# A minibinder for a bacterial thioredoxin, one mutant at a time

The target is a *Paenibacillus popilliae* protein annotated as a thiol-disulfide isomerase and thioredoxin. Its binding site consists mostly of strands and loops, mixing aromatic and charged side chains.

Target: MILPKFMIQGGDVMSQDSYSEFLEALSMNREIEFTYNGTLYALVYHQEGWCLVNRNATLSKYYNDNLKLLELEIDGHTIKELLKNNKITIEVIF

Starting 89-residue minibinder: NREFLLLLPLPEEDREQYYRNLKGALRDFIREARRRGRLGEYAEDVEEVRRKIRRFRREAPFLIAREVNGIYADIKESIRELMKRLKAQ

This is the structural model for those sequences.
Amino acid sequence: MILPKFMIQGGDVMSQDSYSEFLEALSMNREIEFTYNGTLYALVYHQEGWCLVNRNATLSKYYNDNLKLLELEIDGHTIKELLKNNKITIEVIF
Amino acid sequence: NREFLLLLPLPEEDREQYYRNLKGALRDFIREARRRGRLGEYAEDVEEVRRKIRRFRREAPFLIAREVNGIYADIKESIRELMKRLKAQ
Repeated sequence: MILPKFMIQGGDVMSQDSYSEFLEALSMNREIEFTYNGTLYALVYHQEGWCLVNRNATLSKYYNDNLKLLELEIDGHTIKELLKNNKITIEVIF
Repeated sequence: NREFLLLLPLPEEDREQYYRNLKGALRDFIREARRRGRLGEYAEDVEEVRRKIRRFRREAPFLIAREVNGIYADIKESIRELMKRLKAQ
């Protein structure tokens, strides 16, 4: 009996996760609203570039390359880490 | 309610990107509402947002930055509220 080998283990994306959804949105220059620990944040594009905000304040400097936003920290963790550890809920992508 | 996000000037040269992105966000809502079998509940809301987006694209070249940002924020709020309502059920 020969098992089919057309299914590849490891490295396959079996469903879209939050990190992949973030990357896709950023690649399309789309803005992202998300929650972490009950607080609403957004990655937004404005005249001076991309930045991280909450309801009341700009939380980061501005970047021309929106992938650099993934290195920003909330509570001592990068957004990339929070995404990979399923700590972020994507609310709306604009 | 206070508006989410600071109202900052939108880059004039990138306004077409914002229009395309708003259409993308509405398309995502439609897809999710259809997946839940509930798109019919939102037909009038979707058309209202579509009209707002078309008006935004038409009028933005003749408005100052603060006015453009206000309309952009209003459309985002409309879509945000639709998504919230859809997901709350």

The structures here are computed, so every effect on binding is a prediction rather than a measurement. Each mutant is made from, and compared with, the best design so far, called the working design. Residues belong to the binder unless marked as the target's.

## Helix 2 and the target's Y45 and R30

What's the call on E3L, D14E and Q17G: keep, cut, or indifferent?

Prediction: Cut; binding worsens greatly. The longer E14 still rests against target Y45 but loses aspartate's hydrogen bond to it. Glycine removes Q17's bond to the backbone of target M28, while position 3 loses only a glancing contact. The binder shifts, and no single mutation can be blamed.

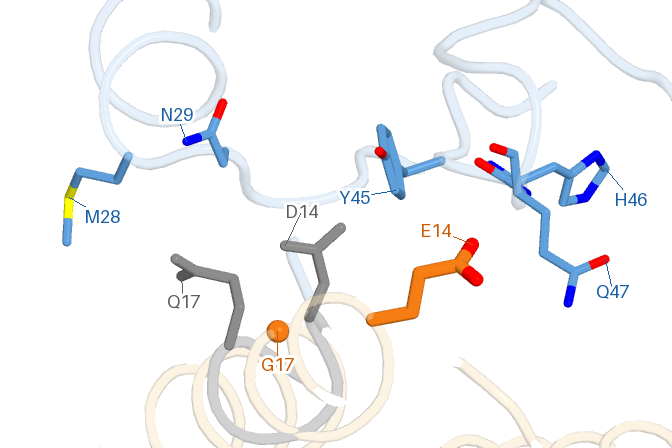
D14E and Q17G near target M28 and Y45, with old side chains gray, new ones orange and target residues blue. Dashes in these pictures mark polar contacts in a single prediction; only those that persist from model to model count as bonds in the text.

Does D28L make this a weaker binder?

Prediction: Yes, much weaker. D28 forms a salt bridge with target R30, which uncharged leucine cannot do. The mutant finds no reliable placement, suggesting that this pair helps anchor the binder.

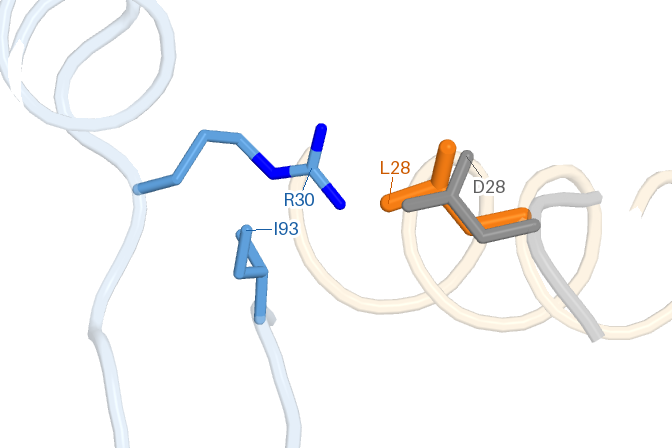
D28L beside target R30 and I93.

## Helix 4 and the target's strands

True or false: would R80K cost some binding?

Prediction: True, binding is lost. Lysine preserves the salt bridge to target E33 and the packing against target V92, so local contacts don't explain the drop. The cause may be a shift of the binder, which breaks P9's backbone hydrogen bond to target Q47.

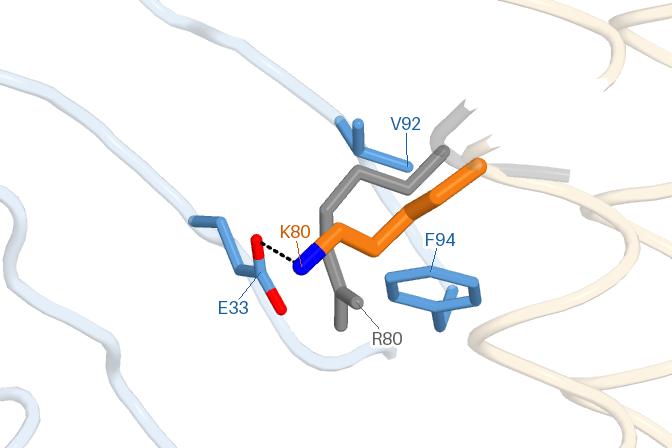
R80K with target E33, V92 and F94.

Do R31F, I71L and K87R compromise recognition of the target?

Prediction: No, recognition improves. K87 only grazes target I90 and E91, whereas arginine, with its forked tip, forms both a salt bridge and a backbone hydrogen bond with target E91. Positions 31 and 71 make no lasting contact before or after. K87R is thus a plausible cause, though never tested alone. All three mutations enter the working design.

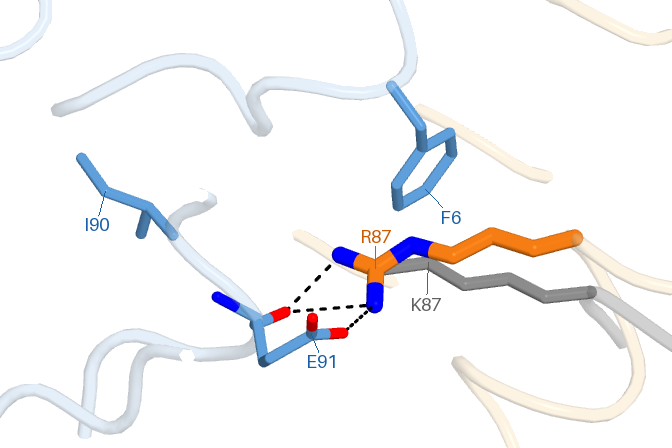
K87R beside target I90 and E91.

## The first two helices and their connecting loop

Keep, cut, or indifferent: where does D28W land?

Prediction: Cut; binding is far worse. The salt bridge to target R30 disappears, the bulky ring finds no steady partner, and the binder shifts. As with leucine, hydrophobic surface seems a poor substitute for charge.

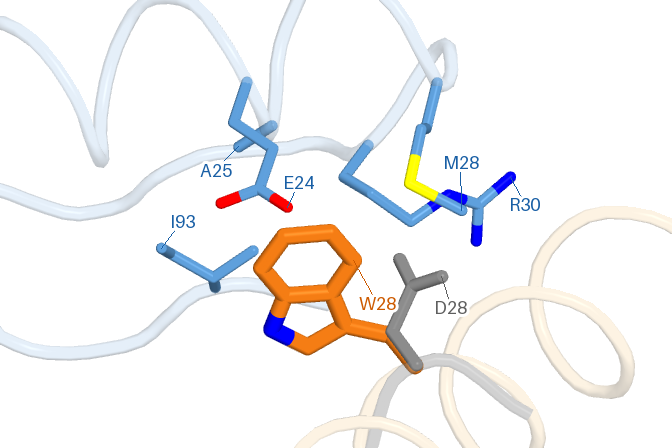
D28W near target M28 and R30, with the old binder overlaid on the new pose.

Might L7H, P11R and E32K weaken the binder?

Prediction: Not weaker, just about equivalent. L7's packing against target H46 and V53 goes, as does E32's against target F6, while R11 retains proline's contacts with target Y45 and Q47. Gains elsewhere, including N21 against target R30, may compensate. The working design stays unchanged.

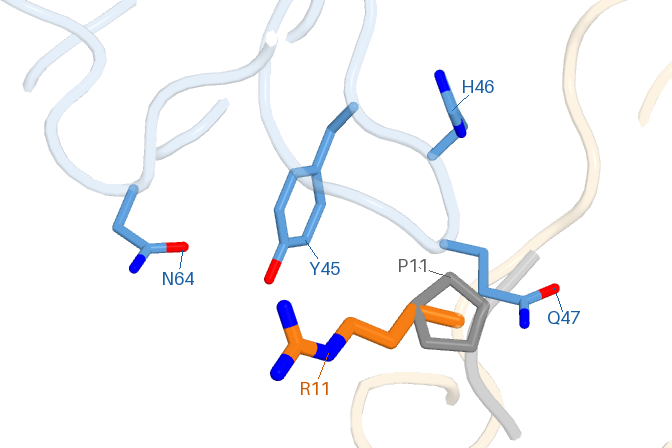
P11R with target Y45, H46 and Q47.

Is it true that P11D, D28N and R35N would cost binding?

Prediction: True, a great deal. D11 loses proline's packing against target Y45, H46 and Q47. N28 still touches target R30 and adds a hydrogen bond to the backbone of target F94, but its neutral amide cannot form the salt bridge. Either loss could matter; position 35 has no steady contact either way.

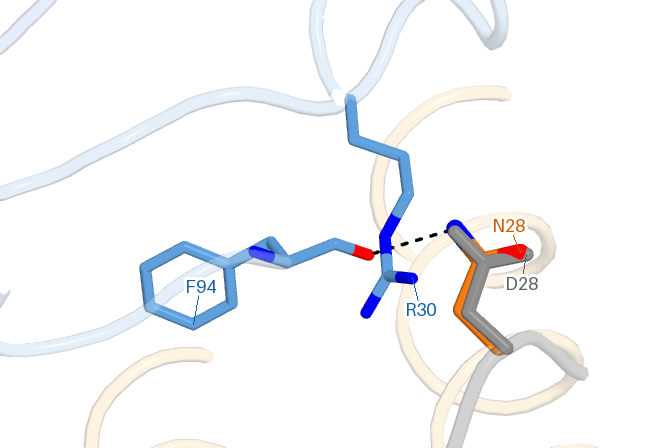
D28N with target R30 and F94, the old binder overlaid on the new pose.

Does N1S compromise recognition?

Prediction: No, recognition is essentially unaffected. Neither polar side chain engages the target from this end of the chain, and N1 stays.

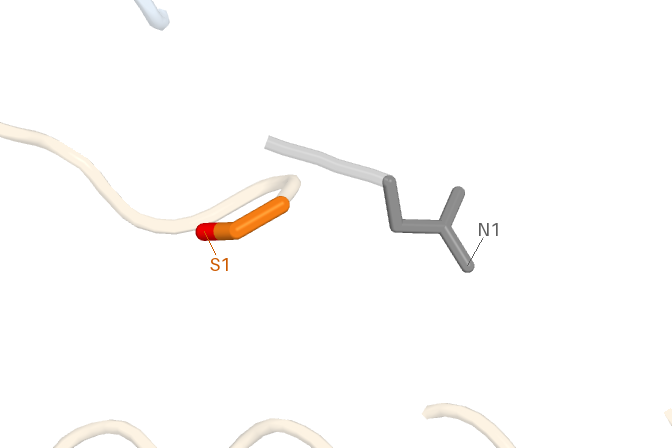
A close-up of N1S.

What's your call on F31L: keep, cut, or indifferent?

Prediction: Indifferent; binding is about flat. Neither residue holds a target contact, suggesting that the aromatic ring is dispensable. The working design retains F31.

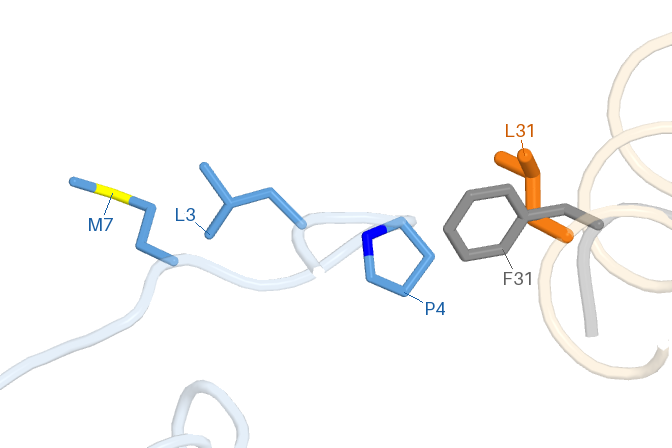
F31L near target L3, P4 and M7.

Would E3R, L7T and R80T make a weaker binder?

Prediction: Yes, a weaker one. T7 gives up leucine's packing against target H46 and V53, and R3 loses a faint touch on target R55. Over on helix 4, short, neutral T80 cannot bridge to target E33. The binder docks differently, perhaps through these combined losses.

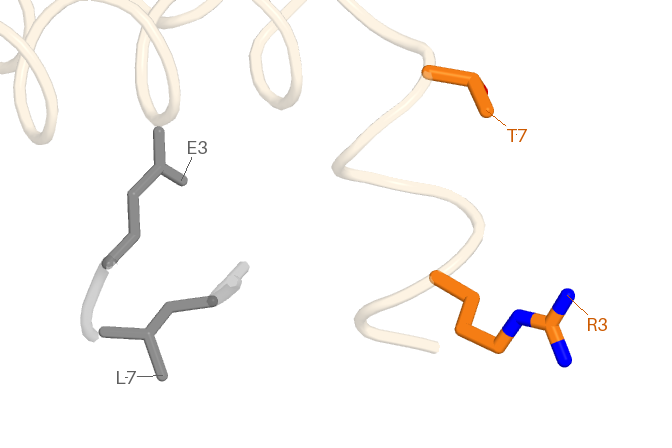
L7T and E3R, with the old binder overlaid on the new pose.

## Around the target's H46 and N29 loops

True or false: does N69E cost binding?

Prediction: False; it gains binding. Asparagine only brushes target H46, while the longer glutamate hydrogen-bonds to it. The binder shifts, trading contacts made by F4, L7 and L8 for R2's packing against target H46 and salt bridge with target E48. The gain may reflect this whole rearrangement. N69E joins the working design.

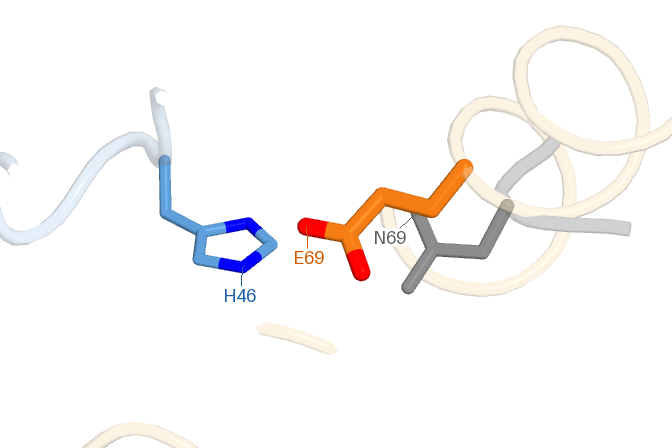
N69E beside target H46.

Is recognition compromised by Q17N?

Prediction: Yes, severely. Q17 hydrogen-bonds to the backbone of target N29 and lies against target Y45. Asparagine offers the same amide one carbon shorter, yet holds neither contact, and the binder sits differently. Reach appears to matter here.

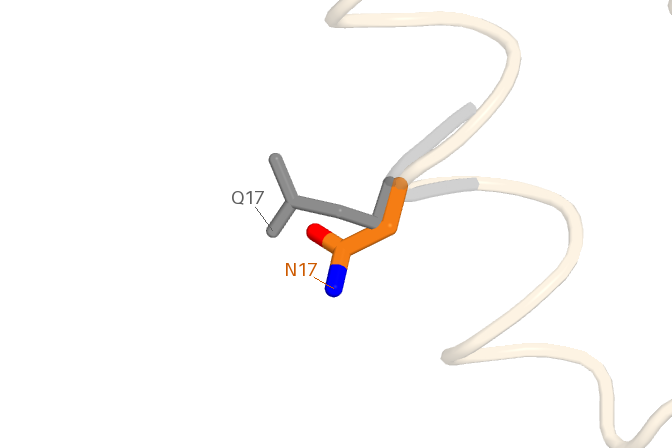
Q17N, with the old binder overlaid on the new pose.

How about L5S, E13I and I79V: keep, cut, or indifferent?

Prediction: Cut; binding falls sharply. Small, polar serine loses L5's packing against target Q47 and E48, and nearby R2 loses its contacts too. I13 picks up target Q47 and V79 still meets target F94, so suspicion falls on L5S, without proof.

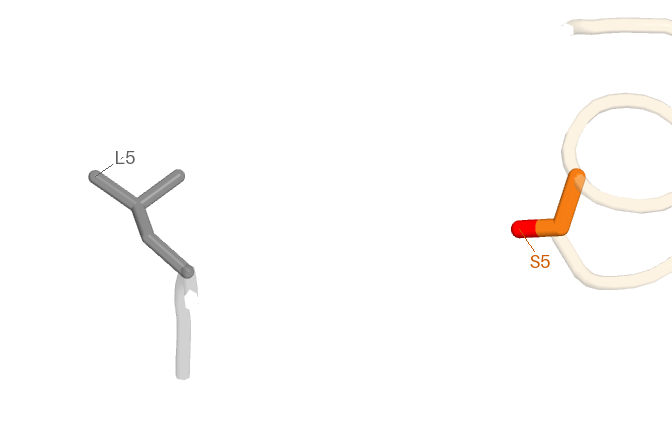
L5S, with the old binder overlaid on the new pose.

Does L5K alone weaken the binder?

Prediction: Yes, greatly. Lysine might seem a natural partner for target E48, but it makes no stable contact, and the binder shifts. Leucine's branched hydrocarbon probably fits against target Q47 and E48 better than a flexible, charged chain does.

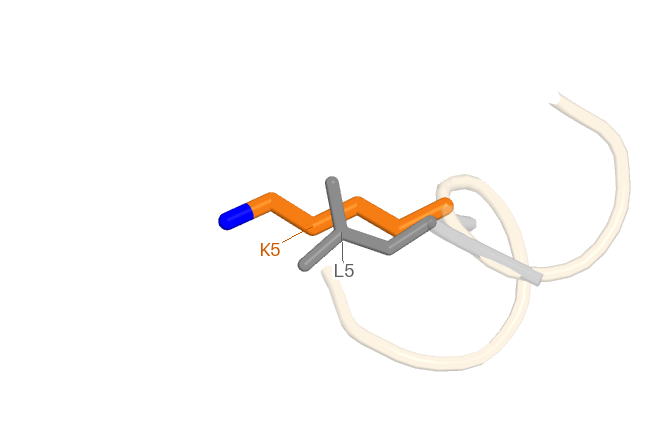
L5K, with the old binder overlaid on the new pose.

True or false: would Q17T, Y18H and N21G sacrifice binding?

Prediction: True, and the loss is large. Q17 and N21 hydrogen-bond to the backbone of target N29, and Y18 to that of target Y45. Their smaller replacements hold no contacts and the docking changes, suggesting that these bonds together position helix 2.

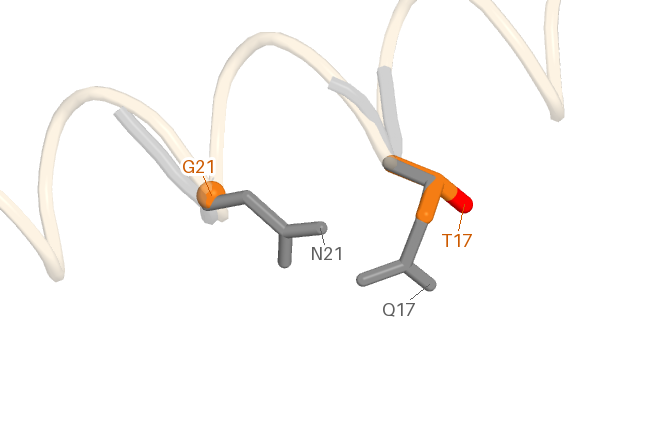
N21G and Q17T, with the old binder overlaid on the new pose.

## Helix 3, and helix 2 at the target's F94

Does R58E impair recognition?

Prediction: No, recognition is about the same. Neither residue engages the target from helix 3, which probably explains why reversing the charge is tolerated. R58 stays.

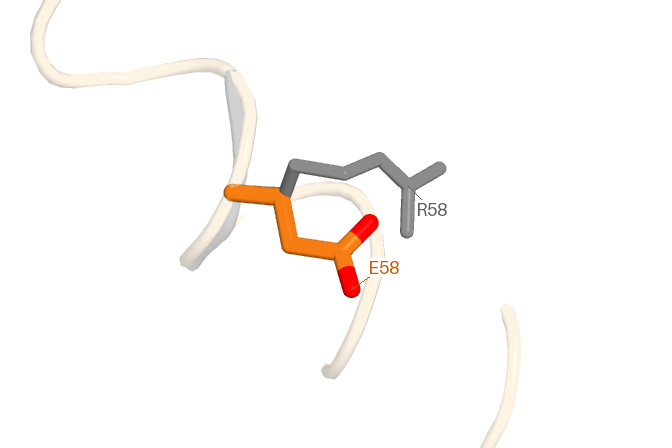
R58E, with the old binder overlaid on the new pose.

Is A25E a keep, a cut, or indifferent?

Prediction: Cut; binding is much worse. Alanine's methyl group nestles against target F94. Glutamate loses that contact and the binder docks differently, probably because a larger, charged group is hard to accommodate beside the nonpolar ring.

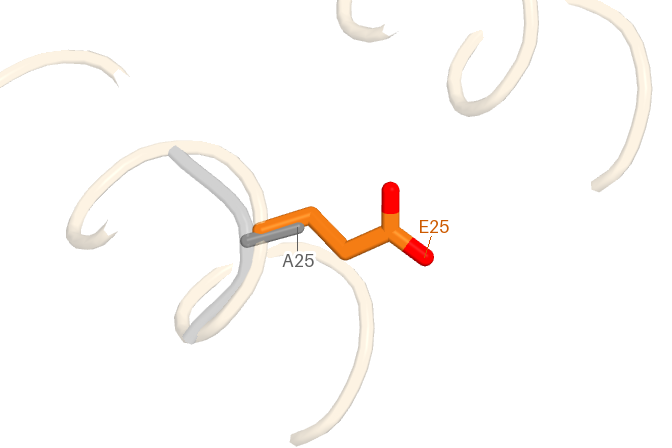
A25E, with the old binder overlaid on the new pose.

## The target's Y45 to E48 stretch

Would R2W leave the binder weaker?

Prediction: Yes, weaker. Arginine packs against target H46 and pairs with target E48, while tryptophan merely skims the latter. E69's hydrogen bond to target H46 also disappears, hinting that these contacts support each other.

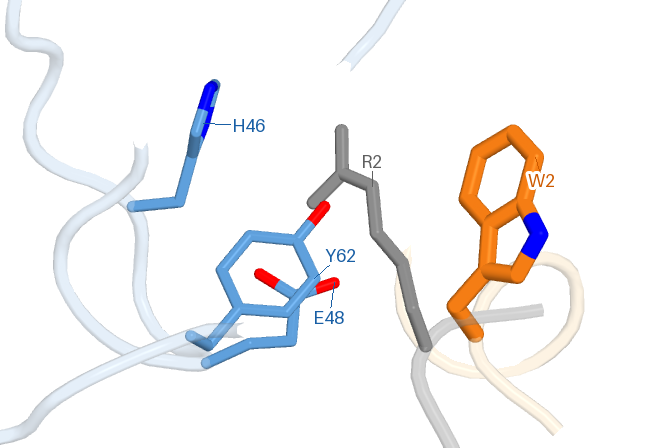
R2W with target H46, E48 and Y62.

Is it true that L5Y, D14T and R87Q cost binding?

Prediction: True, heavily. Y5 loses leucine's packing against target Q47 and E48, T14 the hydrogen bond to target Y45, and Q87 the bond to the backbone of target E91. The binder settles differently, and the three effects cannot be separated.

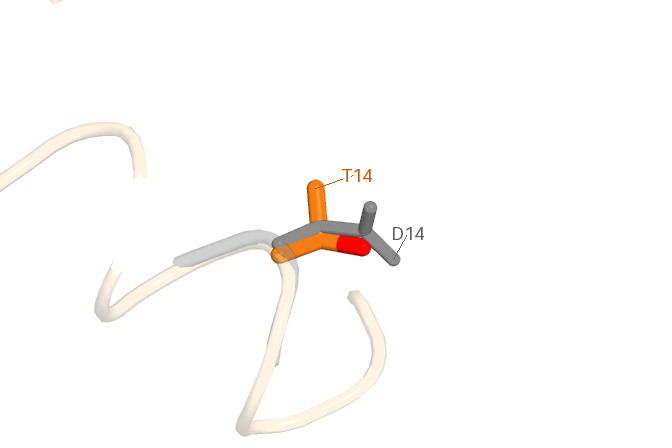
D14T, with the old binder overlaid on the new pose.

## The whole interface

The best design carries R31F, N69E, I71L and K87R, and is predicted to bind far better than the start, with a confidently modelled interface.

Final sequence: NREFLLLLPLPEEDREQYYRNLKGALRDFIFEARRRGRLGEYAEDVEEVRRKIRRFRREAPFLIAREVEGLYADIKESIRELMKRLRAQ

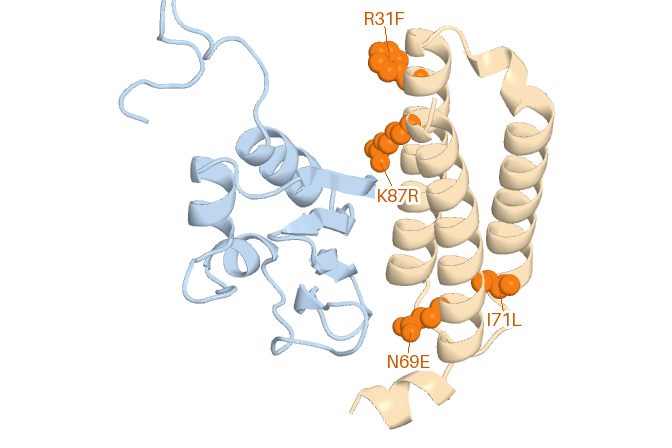
The final complex, with the target pale blue, the binder pale orange and the mutated side chains as orange spheres.

Along helix 2, the predictions favor an acidic D28 opposite target R30, a small A25 against target F94, and a full-length glutamine at 17 reaching the backbone of target N29. D14, Y18 and N21 add hydrogen bonds to target Y45 and N29, though they were changed only in groups.

At the target's H46 to E48 loop, the favored set is a positive R2, a hydrophobic L5 and a hydrogen-bonding E69. Further along helix 4, the models favor arginine at 80 for target E33 and probably at 87 for target E91. Y72 and K76, both untested, meet target E31, while I79 covers target F94.

Positions 1, 31 and 58 tolerate the substitutions tried. The predictions argue against neutralizing D28, shortening Q17, putting a large charged group at 25, or trading away R2's charge or L5's packing.